# Side-chain substitutions in a minibinder against an Acidocella N-acetyltransferase domain protein

The target is an N-acetyltransferase domain-containing protein from an unclassified Acidocella, and its sequence here may cover just one domain. The site spans several β-strands, nearby loops and a short helical stretch, with hydrophobic and charged patches side by side.

Target sequence: MTKPSPANIAIIECRADTPDFDECFAIRLEVFVQEQKVPLAEERDTLDGAARHFLARLDNQPVATARLLTLPDGYARIGRVAVLAAYRGSGIGAKLMRHIETITPAHTIILDAQLQAMKFYASLGYQEAGEIFLEAGIAHREMRKNRLFST

Starting binder, 71 residues in three helices: DPEREVELKMENWVLRHPSRAPNLEDDPEFRREVRRYLRRYGLAAAGDDVDGAIRALARRLRAWLRALLAQ

Co-folded model of the target and the binder:
Amino acid sequence: MTKPSPANIAIIECRADTPDFDECFAIRLEVFVQEQKVPLAEERDTLDGAARHFLARLDNQPVATARLLTLPDGYARIGRVAVLAAYRGSGIGAKLMRHIETITPAHTIILDAQLQAMKFYASLGYQEAGEIFLEAGIAHREMRKNRLFST
Amino acid sequence: DPEREVELKMENWVLRHPSRAPNLEDDPEFRREVRRYLRRYGLAAAGDDVDGAIRALARRLRAWLRALLAQ
Repeated sequence: MTKPSPANIAIIECRADTPDFDECFAIRLEVFVQEQKVPLAEERDTLDGAARHFLARLDNQPVATARLLTLPDGYARIGRVAVLAAYRGSGIGAKLMRHIETITPAHTIILDAQLQAMKFYASLGYQEAGEIFLEAGIAHREMRKNRLFST
Repeated sequence: DPEREVELKMENWVLRHPSRAPNLEDDPEFRREVRRYLRRYGLAAAGDDVDGAIRALARRLRAWLRALLAQ
């Protein structure tokens, strides 16, 4: 029996006070701190304790993570989206994002896209919603996905 | 609604800088960003005294973040 690549991806949800979060944070350390040179003190923040965290495994290997912050009035924020370099370009990021979008009931999802990732988020239906800003020396733009009138 | 857009922009700013939340009213970067968005959305002119609006928004955002972190 052939196992297609997307069928081998398992996504779990965890909270910051659980052992599975250690794997989420290890991916963030590798991608943001080591690869992108984000200062460690800026990578971990107080929002982690209030957020829902997602871990993607391919063949039991932790390969991607993201966090979802539920906001008042039907908004949500997705952030800390990271895929290990060896696993990029294989649809893992898109599968992770779609999973989270199925989970949240928010009518509008907000994220800050690094500029090189804007086409990826656009392919998922996110639209530019602001100007370019720097965060940890990396250029970003706010993007939003409005789901009120989608069927 | 320009006032709601300013709120959304500053909510996003606070979420990018949660360590600044305890003293937003006097944070020079917060105050500068609020002024910038008020001008951008036509709610203030250059040189207007917007201190009261900044302080009111800062109090709302601090309470908003506190409630968010408690969930």

None of these binders was made or assayed, so every structure and binding effect is a prediction. Each variant was built on the best design so far, called the parent sequence, and compared with it. Substitutions always refer to the binder.

## Helix 1 and the binder's C-terminus

The first variant combined Arg4 to Trp, Asn12 to Glu and Gln71 to Tyr, for a large predicted loss. In helix 1, Arg4 had grazed target Asp73 and Tyr75, while Asn12 hydrogen-bonded to target Arg77 and Glu142. The terminal Gln71 had bonded to the backbone of target Thr70. The variant could not be placed reliably. An acid beside Glu142 was a plausible liability, but this combination could not isolate it.

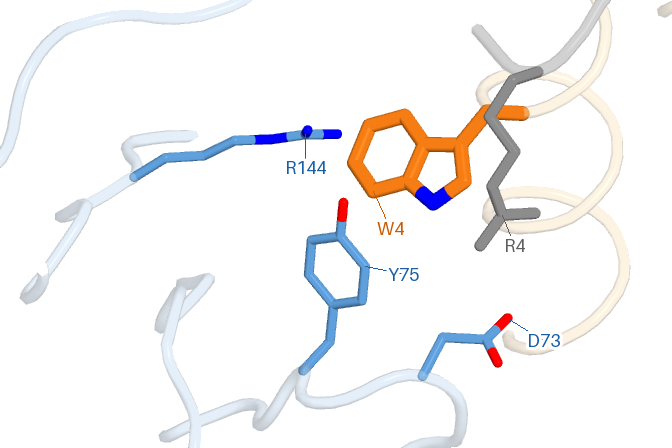
Arg4 to Trp near target Asp73, Tyr75 and Arg144, with the old side chain gray, the new one orange and target residues blue. Each close-up shows one of several predicted models, with close polar atoms joined by dashes; only those that persist from model to model count as bonds in the text.

Arg4 to Tyr, Leu69 to Phe and Gln71 to Leu were strongly disfavored by the calculation. Binder Leu69, in helix 3, had rested against target Leu47. Phe added bulk there, and Leu at 71 had no polar side chain to offer target Thr70. With no trustworthy complex, the cause stayed open.

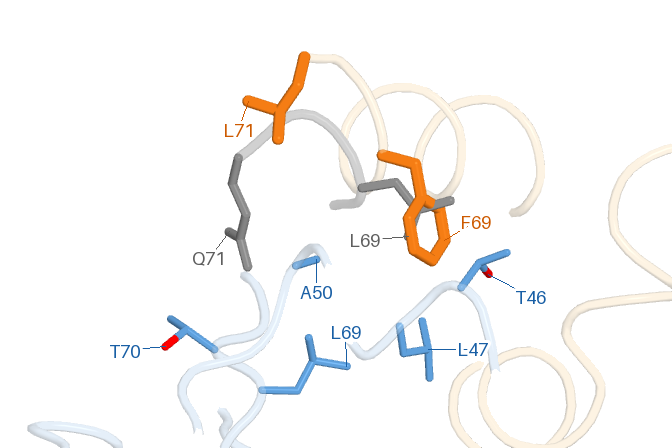
Leu69 to Phe and Gln71 to Leu, overlaid on the parent's pose, near target Thr46, Leu47, Leu69 and Thr70.

With Leu15 to Arg, Pro18 to Gly and Arg36 to Tyr, predicted binding was much weaker. Leu15 had nestled among target Leu47, Leu69, Leu71 and Arg77, an unpromising place for a positive charge. Pro18, in the loop after helix 1, had only skimmed the target, and Arg36 in helix 2 had formed a salt bridge with target Glu131. No clear binding mode emerged, and any of the three changes could have contributed.

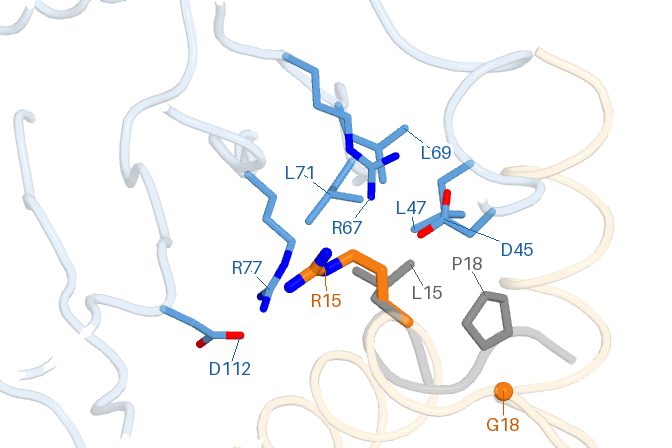
Leu15 to Arg and Pro18 to Gly, overlaid on the parent's pose, near target Asp45, Leu47, Leu69, Leu71 and Arg77.

Asn12 to Ser, alone, gave a predicted gain and became the parent sequence. Ser kept the hydrogen bonds that Asn had made to target Arg77 and Glu142, so the contacts did not explain the improvement. A small hydroxyl, able to donate and accept hydrogen bonds, may simply have fitted this charged pair more comfortably.

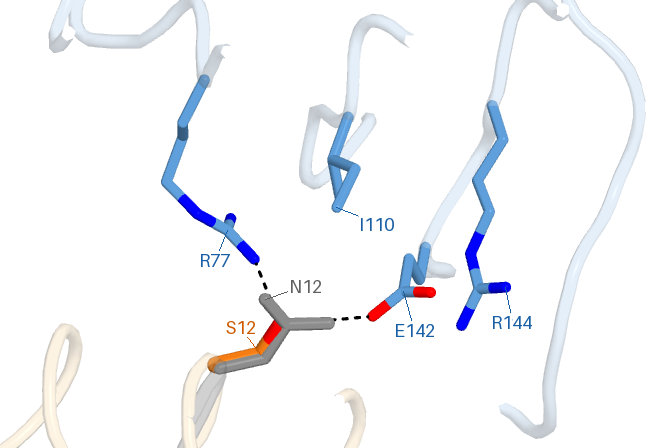
Asn12 to Ser beside target Arg77, Ile110, Glu142 and Arg144.

Arg16 to Val, Pro18 to Ile and Arg36 to Asn were predicted to be very damaging. Although close to the like charge of target Arg77, Arg16 had bridged to target Asp112 and Glu142 and lain against Phe133. Pro18 had made only a glancing contact with target Thr46. Removing both arginines, including the partner of target Glu131, probably cost too much charge pairing, and the binder's position became uncertain.

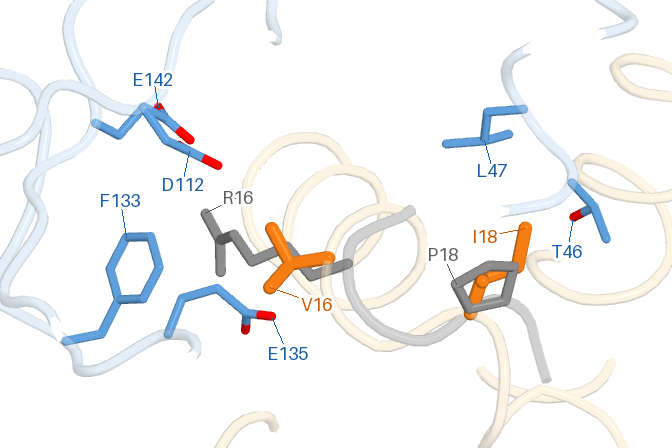
Arg16 to Val and Pro18 to Ile near target Thr46, Leu47, Asp112, Phe133 and Glu142.

## Helix 3 and the polar face of helix 1

Trp64 to Gly, Leu69 to Met and Gln71 to Ser were together predicted to be tolerated, with no clear gain, so the parent stayed. Gly gave up the contact of Trp64 with target Pro72, and Ser lost the bond to target Thr70, merely brushing target Arg15. Met69 reached target Thr46 as well as Leu47. Elsewhere, binder Arg4 gained a salt bridge to target Asp73, while binder Ser12, Leu15 and Leu68 lost some contact. These shifts may have offset one another.

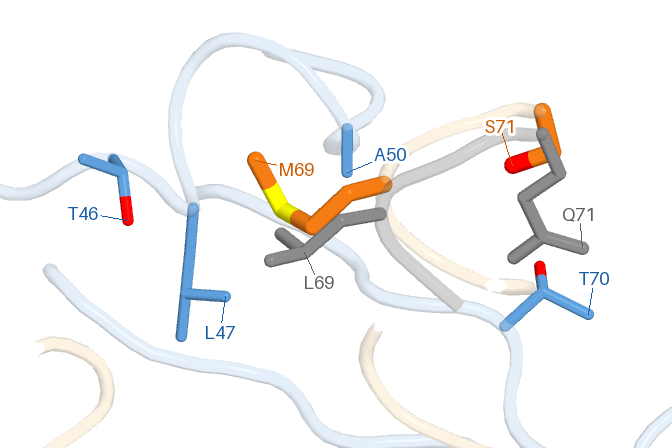
Leu69 to Met and Gln71 to Ser near target Thr46, Leu47, Ala50 and Thr70.

Lys9 to Met left predicted binding about the same and was not kept. Lys had bonded to the backbone of target Ala129 and paired with Glu142, but also sat near the positive Arg144. Met instead lay against target Ala129 and Gly130. Nonpolar contact and relief from repulsion may have compensated for the lost polar bonds.

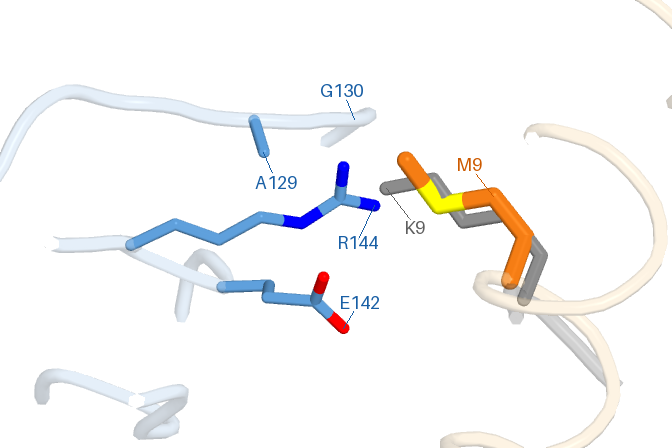
Lys9 to Met beside target Ala129, Gly130, Glu142 and Arg144.

The calculation disfavored Arg4 to Ile. Arg had been just within reach of target Asp73 and Tyr75, whereas Ile only grazed Tyr75. Binder Leu69 also lost contact with target Leu47, though Arg16 gained one with target Glu135. A positive charge near Asp73 may have helped even without a steady salt bridge, but the contacts offered only weak support.

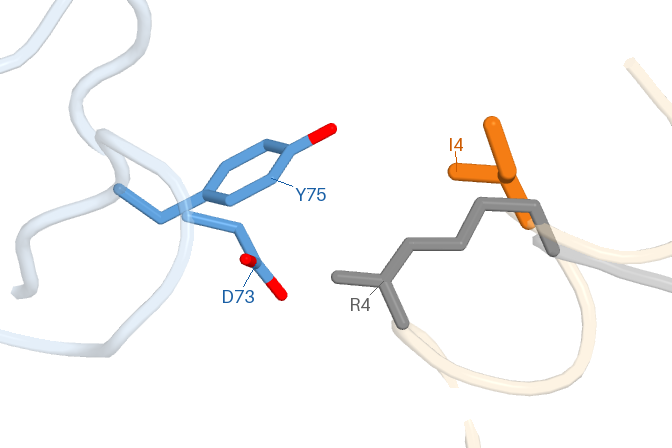
Arg4 to Ile near target Asp73 and Tyr75.

Ser12 to Glu produced a large predicted loss. The hydroxyl that had linked target Arg77 and Glu142 became a longer carboxylate, and no dependable complex was found. Glu might have paired with Arg77, but crowding and repulsion from target Glu142 and nearby Asp112 probably outweighed that. This substitution alone could also have accounted for the first variant's result.

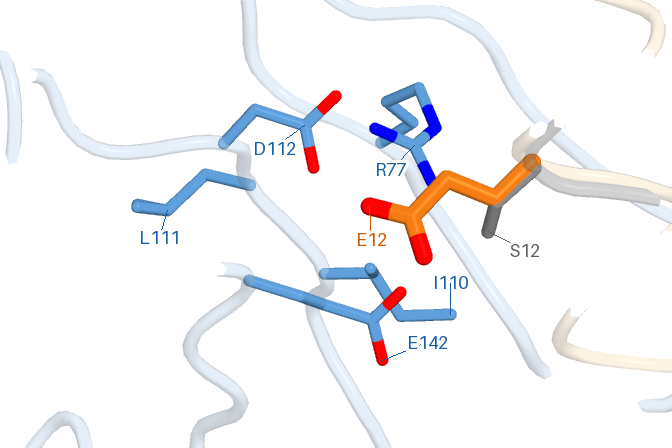
Ser12 to Glu, overlaid on the parent's pose, near target Arg77, Ile110, Asp112 and Glu142.

Predicted binding was also far weaker with Lys9 to Asp. Asp formed a salt bridge with target Arg144, but lost the backbone bond to Ala129 and put a negative charge beside Glu142. New contacts from binder Arg4, Trp64 and Leu69 did not make up for it. Since neutral Met had been tolerated, the likelier problem was the acid near Glu142, rather than the missing lysine.

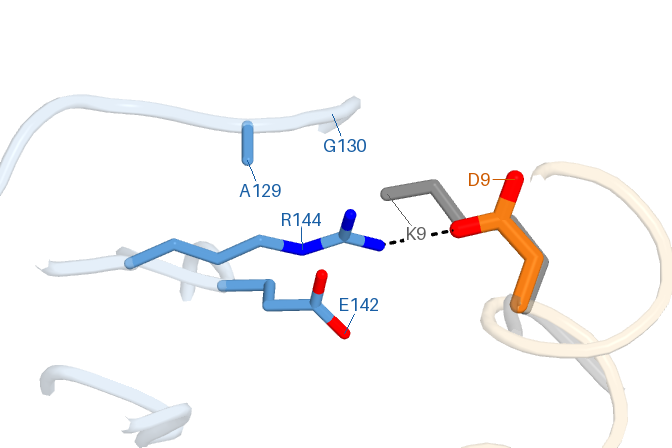
Lys9 to Asp beside target Ala129, Gly130, Glu142 and Arg144.

## The acidic patch and the Leu71–Pro72 surface

Arg4 to Met, Arg16 to Gln and Leu68 to Ile brought a steep predicted loss. Met removed the charge near target Asp73, and Gln could not reproduce the salt bridges to target Asp112 and Glu142. Ile changed the shape of a helix 3 side chain that had fitted against target Leu69 and Leu71. The variant had no reliable placement, and the effects could not be separated.

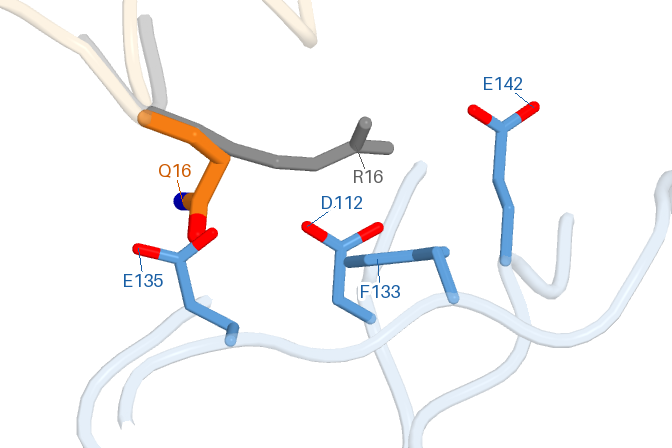
Arg16 to Gln, overlaid on the parent's pose, near target Asp112, Phe133, Glu135 and Glu142.

A variant carrying Ser12 to His, Arg16 to Asp and Leu69 to Phe was heavily disfavored by the calculation. His put a ring where the small Ser had bonded to target Arg77 and Glu142, and Phe enlarged the side chain facing target Leu47. Asp reversed the charge facing target Asp112 and Glu142. That reversal was a natural suspect, though it was not isolated and the binding mode was unresolved.

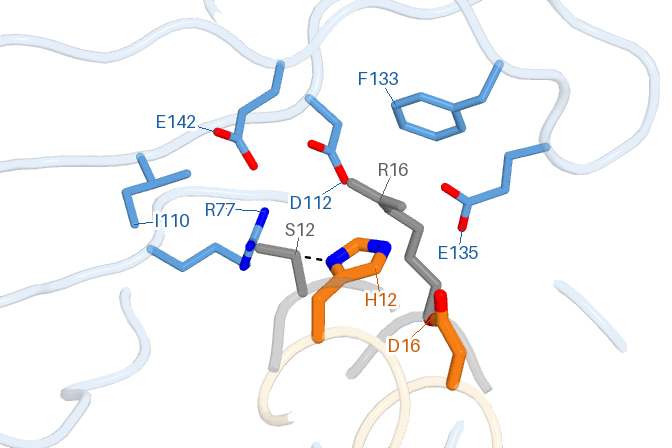
Arg16 to Asp and Ser12 to His near target Arg77, Asp112, Phe133 and Glu142.

Trp64 to Phe was predicted to be advantageous and was carried forward. In the parent, Trp had touched only target Pro72, whereas Phe covered both Leu71 and Pro72. Binder Arg4 gained a salt bridge with target Asp73 and Arg16 reached target Glu135, while Leu15 lost contact with target Leu69. The smaller ring may have seated better, although the earlier Gly-containing variant suggested that a ring was not essential.

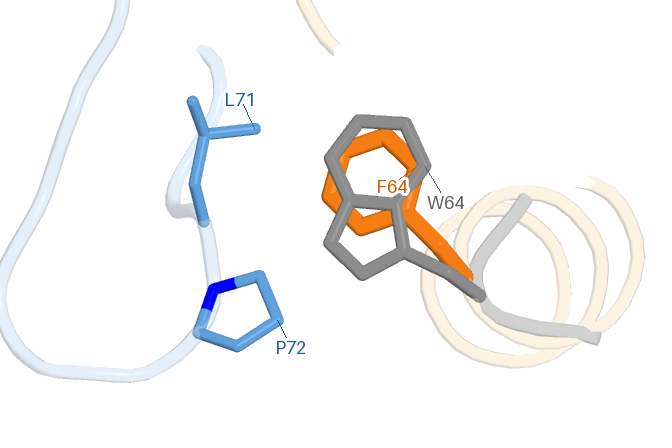
Trp64 to Phe against target Leu71 and Pro72.

## Helix 1 along Asp73, Tyr75 and Arg144

Glu5 to His gave a predicted loss. Glu had formed a salt bridge with target Arg144, while His found no lasting partner. Binder Leu8 also slipped off target Tyr75, despite added contacts from Arg16 and Pro18 farther along. The salt bridge probably helped hold the start of helix 1 in place.

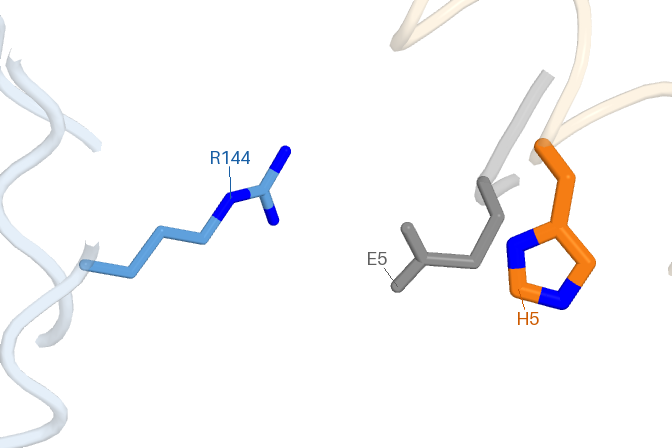
Glu5 to His near target Arg144.

Predicted binding fell sharply with Glu5 to Gln, Leu15 to Tyr and Leu69 to Asp. Gln removed the charge paired with target Arg144, Tyr added bulk where Leu15 had met target Leu47 and Leu71, and Asp brought a charge to the contact with target Leu47. All three were plausible liabilities, and there was no credible complex to distinguish among them.

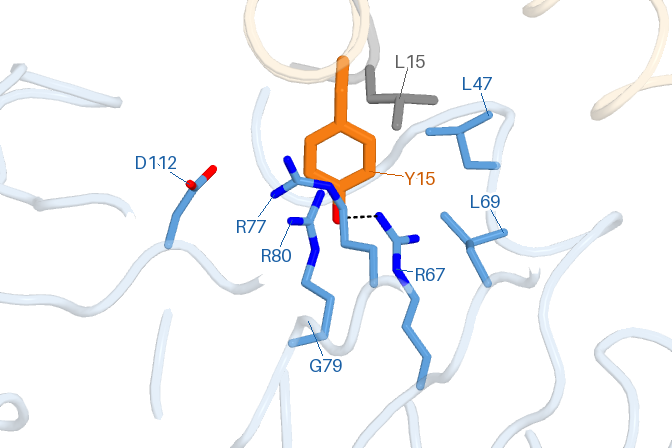
Leu15 to Tyr near target Leu47, Arg67, Leu69, Arg77 and Asp112.

Leu8 to Ile, Glu11 to Arg and Val14 to Leu were favored by the calculation, and all three entered the parent sequence. Ile8 kept the contact with target Tyr75, and position 14 had no steady target contact before or after. Arg11 formed a salt bridge with target Asp73, where Glu had had no stable partner. Binder Leu15 also regained contact with target Arg77, and Arg16 its bridge to target Glu142. The new charge pair was an appealing explanation, but no variant tested it alone.

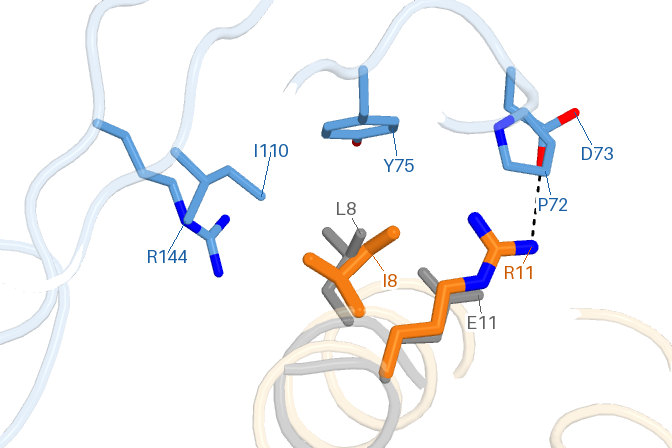
Leu8 to Ile and Glu11 to Arg near target Pro72, Asp73, Tyr75 and Arg144.

Lys9 to Arg was predicted to be neutral, and Lys stayed. Arg reproduced the backbone bond to target Ala129, the salt bridge with Glu142 and the unfavorable closeness to Arg144, consistent with the unchanged outcome.

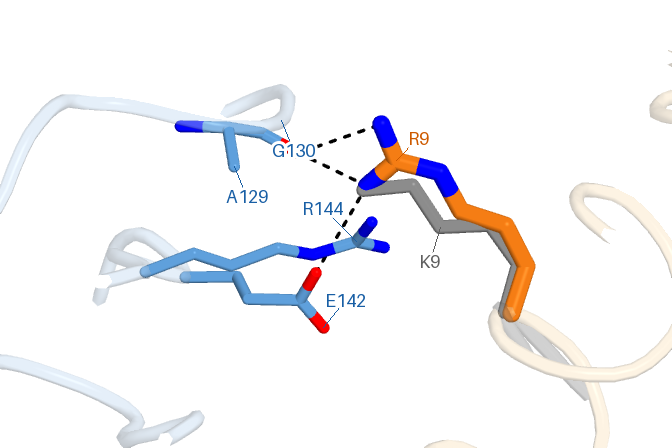
Lys9 to Arg beside target Ala129, Gly130, Glu142 and Arg144.

## The interface as a whole

The best design carried Leu8 to Ile, Glu11 to Arg, Asn12 to Ser, Val14 to Leu and Trp64 to Phe. Its predicted binding was far stronger than that of the starting binder, and its interface was modelled with confidence.

Final sequence: DPEREVEIKMRSWLLRHPSRAPNLEDDPEFRREVRRYLRRYGLAAAGDDVDGAIRALARRLRAFLRALLAQ

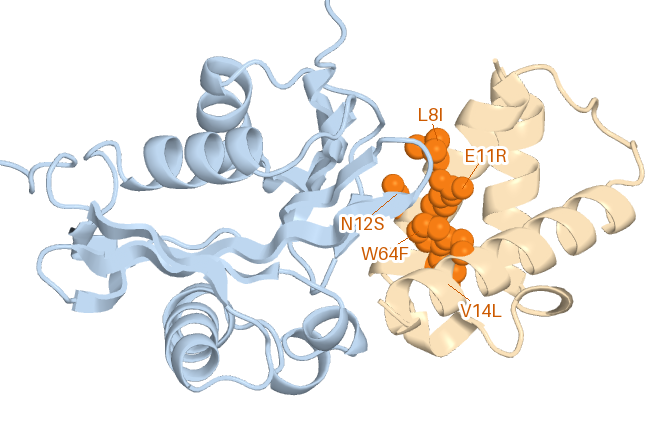
The final complex, with the target pale blue, the binder pale orange and side chains that differ from the start as orange spheres.

The predictions favored a binder whose first helix matches the target's charges locally: an acid at 5 for target Arg144, and a small, neutral hydrogen-bonding residue at 12 for target Arg77 and Glu142. Position 9 accepted Lys, Arg or Met. The best model also paired binder Arg11 with target Asp73, Arg16 with target Asp112 and Glu142, and Arg36 and Arg40 with target Glu131, though none of these was tested singly.

The favored hydrophobic contacts came from binder Ile8 on target Tyr75, Leu15 on target Leu47 and Leu71, Phe64 on target Leu71 and Pro72, and Leu68 on target Leu69 and Leu71.

The clearest thing to avoid in the predictions was an acid at 9 or 12, beside target Glu142. Ile in place of Arg4 and His in place of Glu5 were also disfavored. Every variant that replaced Leu15, Arg16 or Arg36 brought a large predicted loss, so these are worth keeping, with the caution that they were only ever changed in combination with other residues.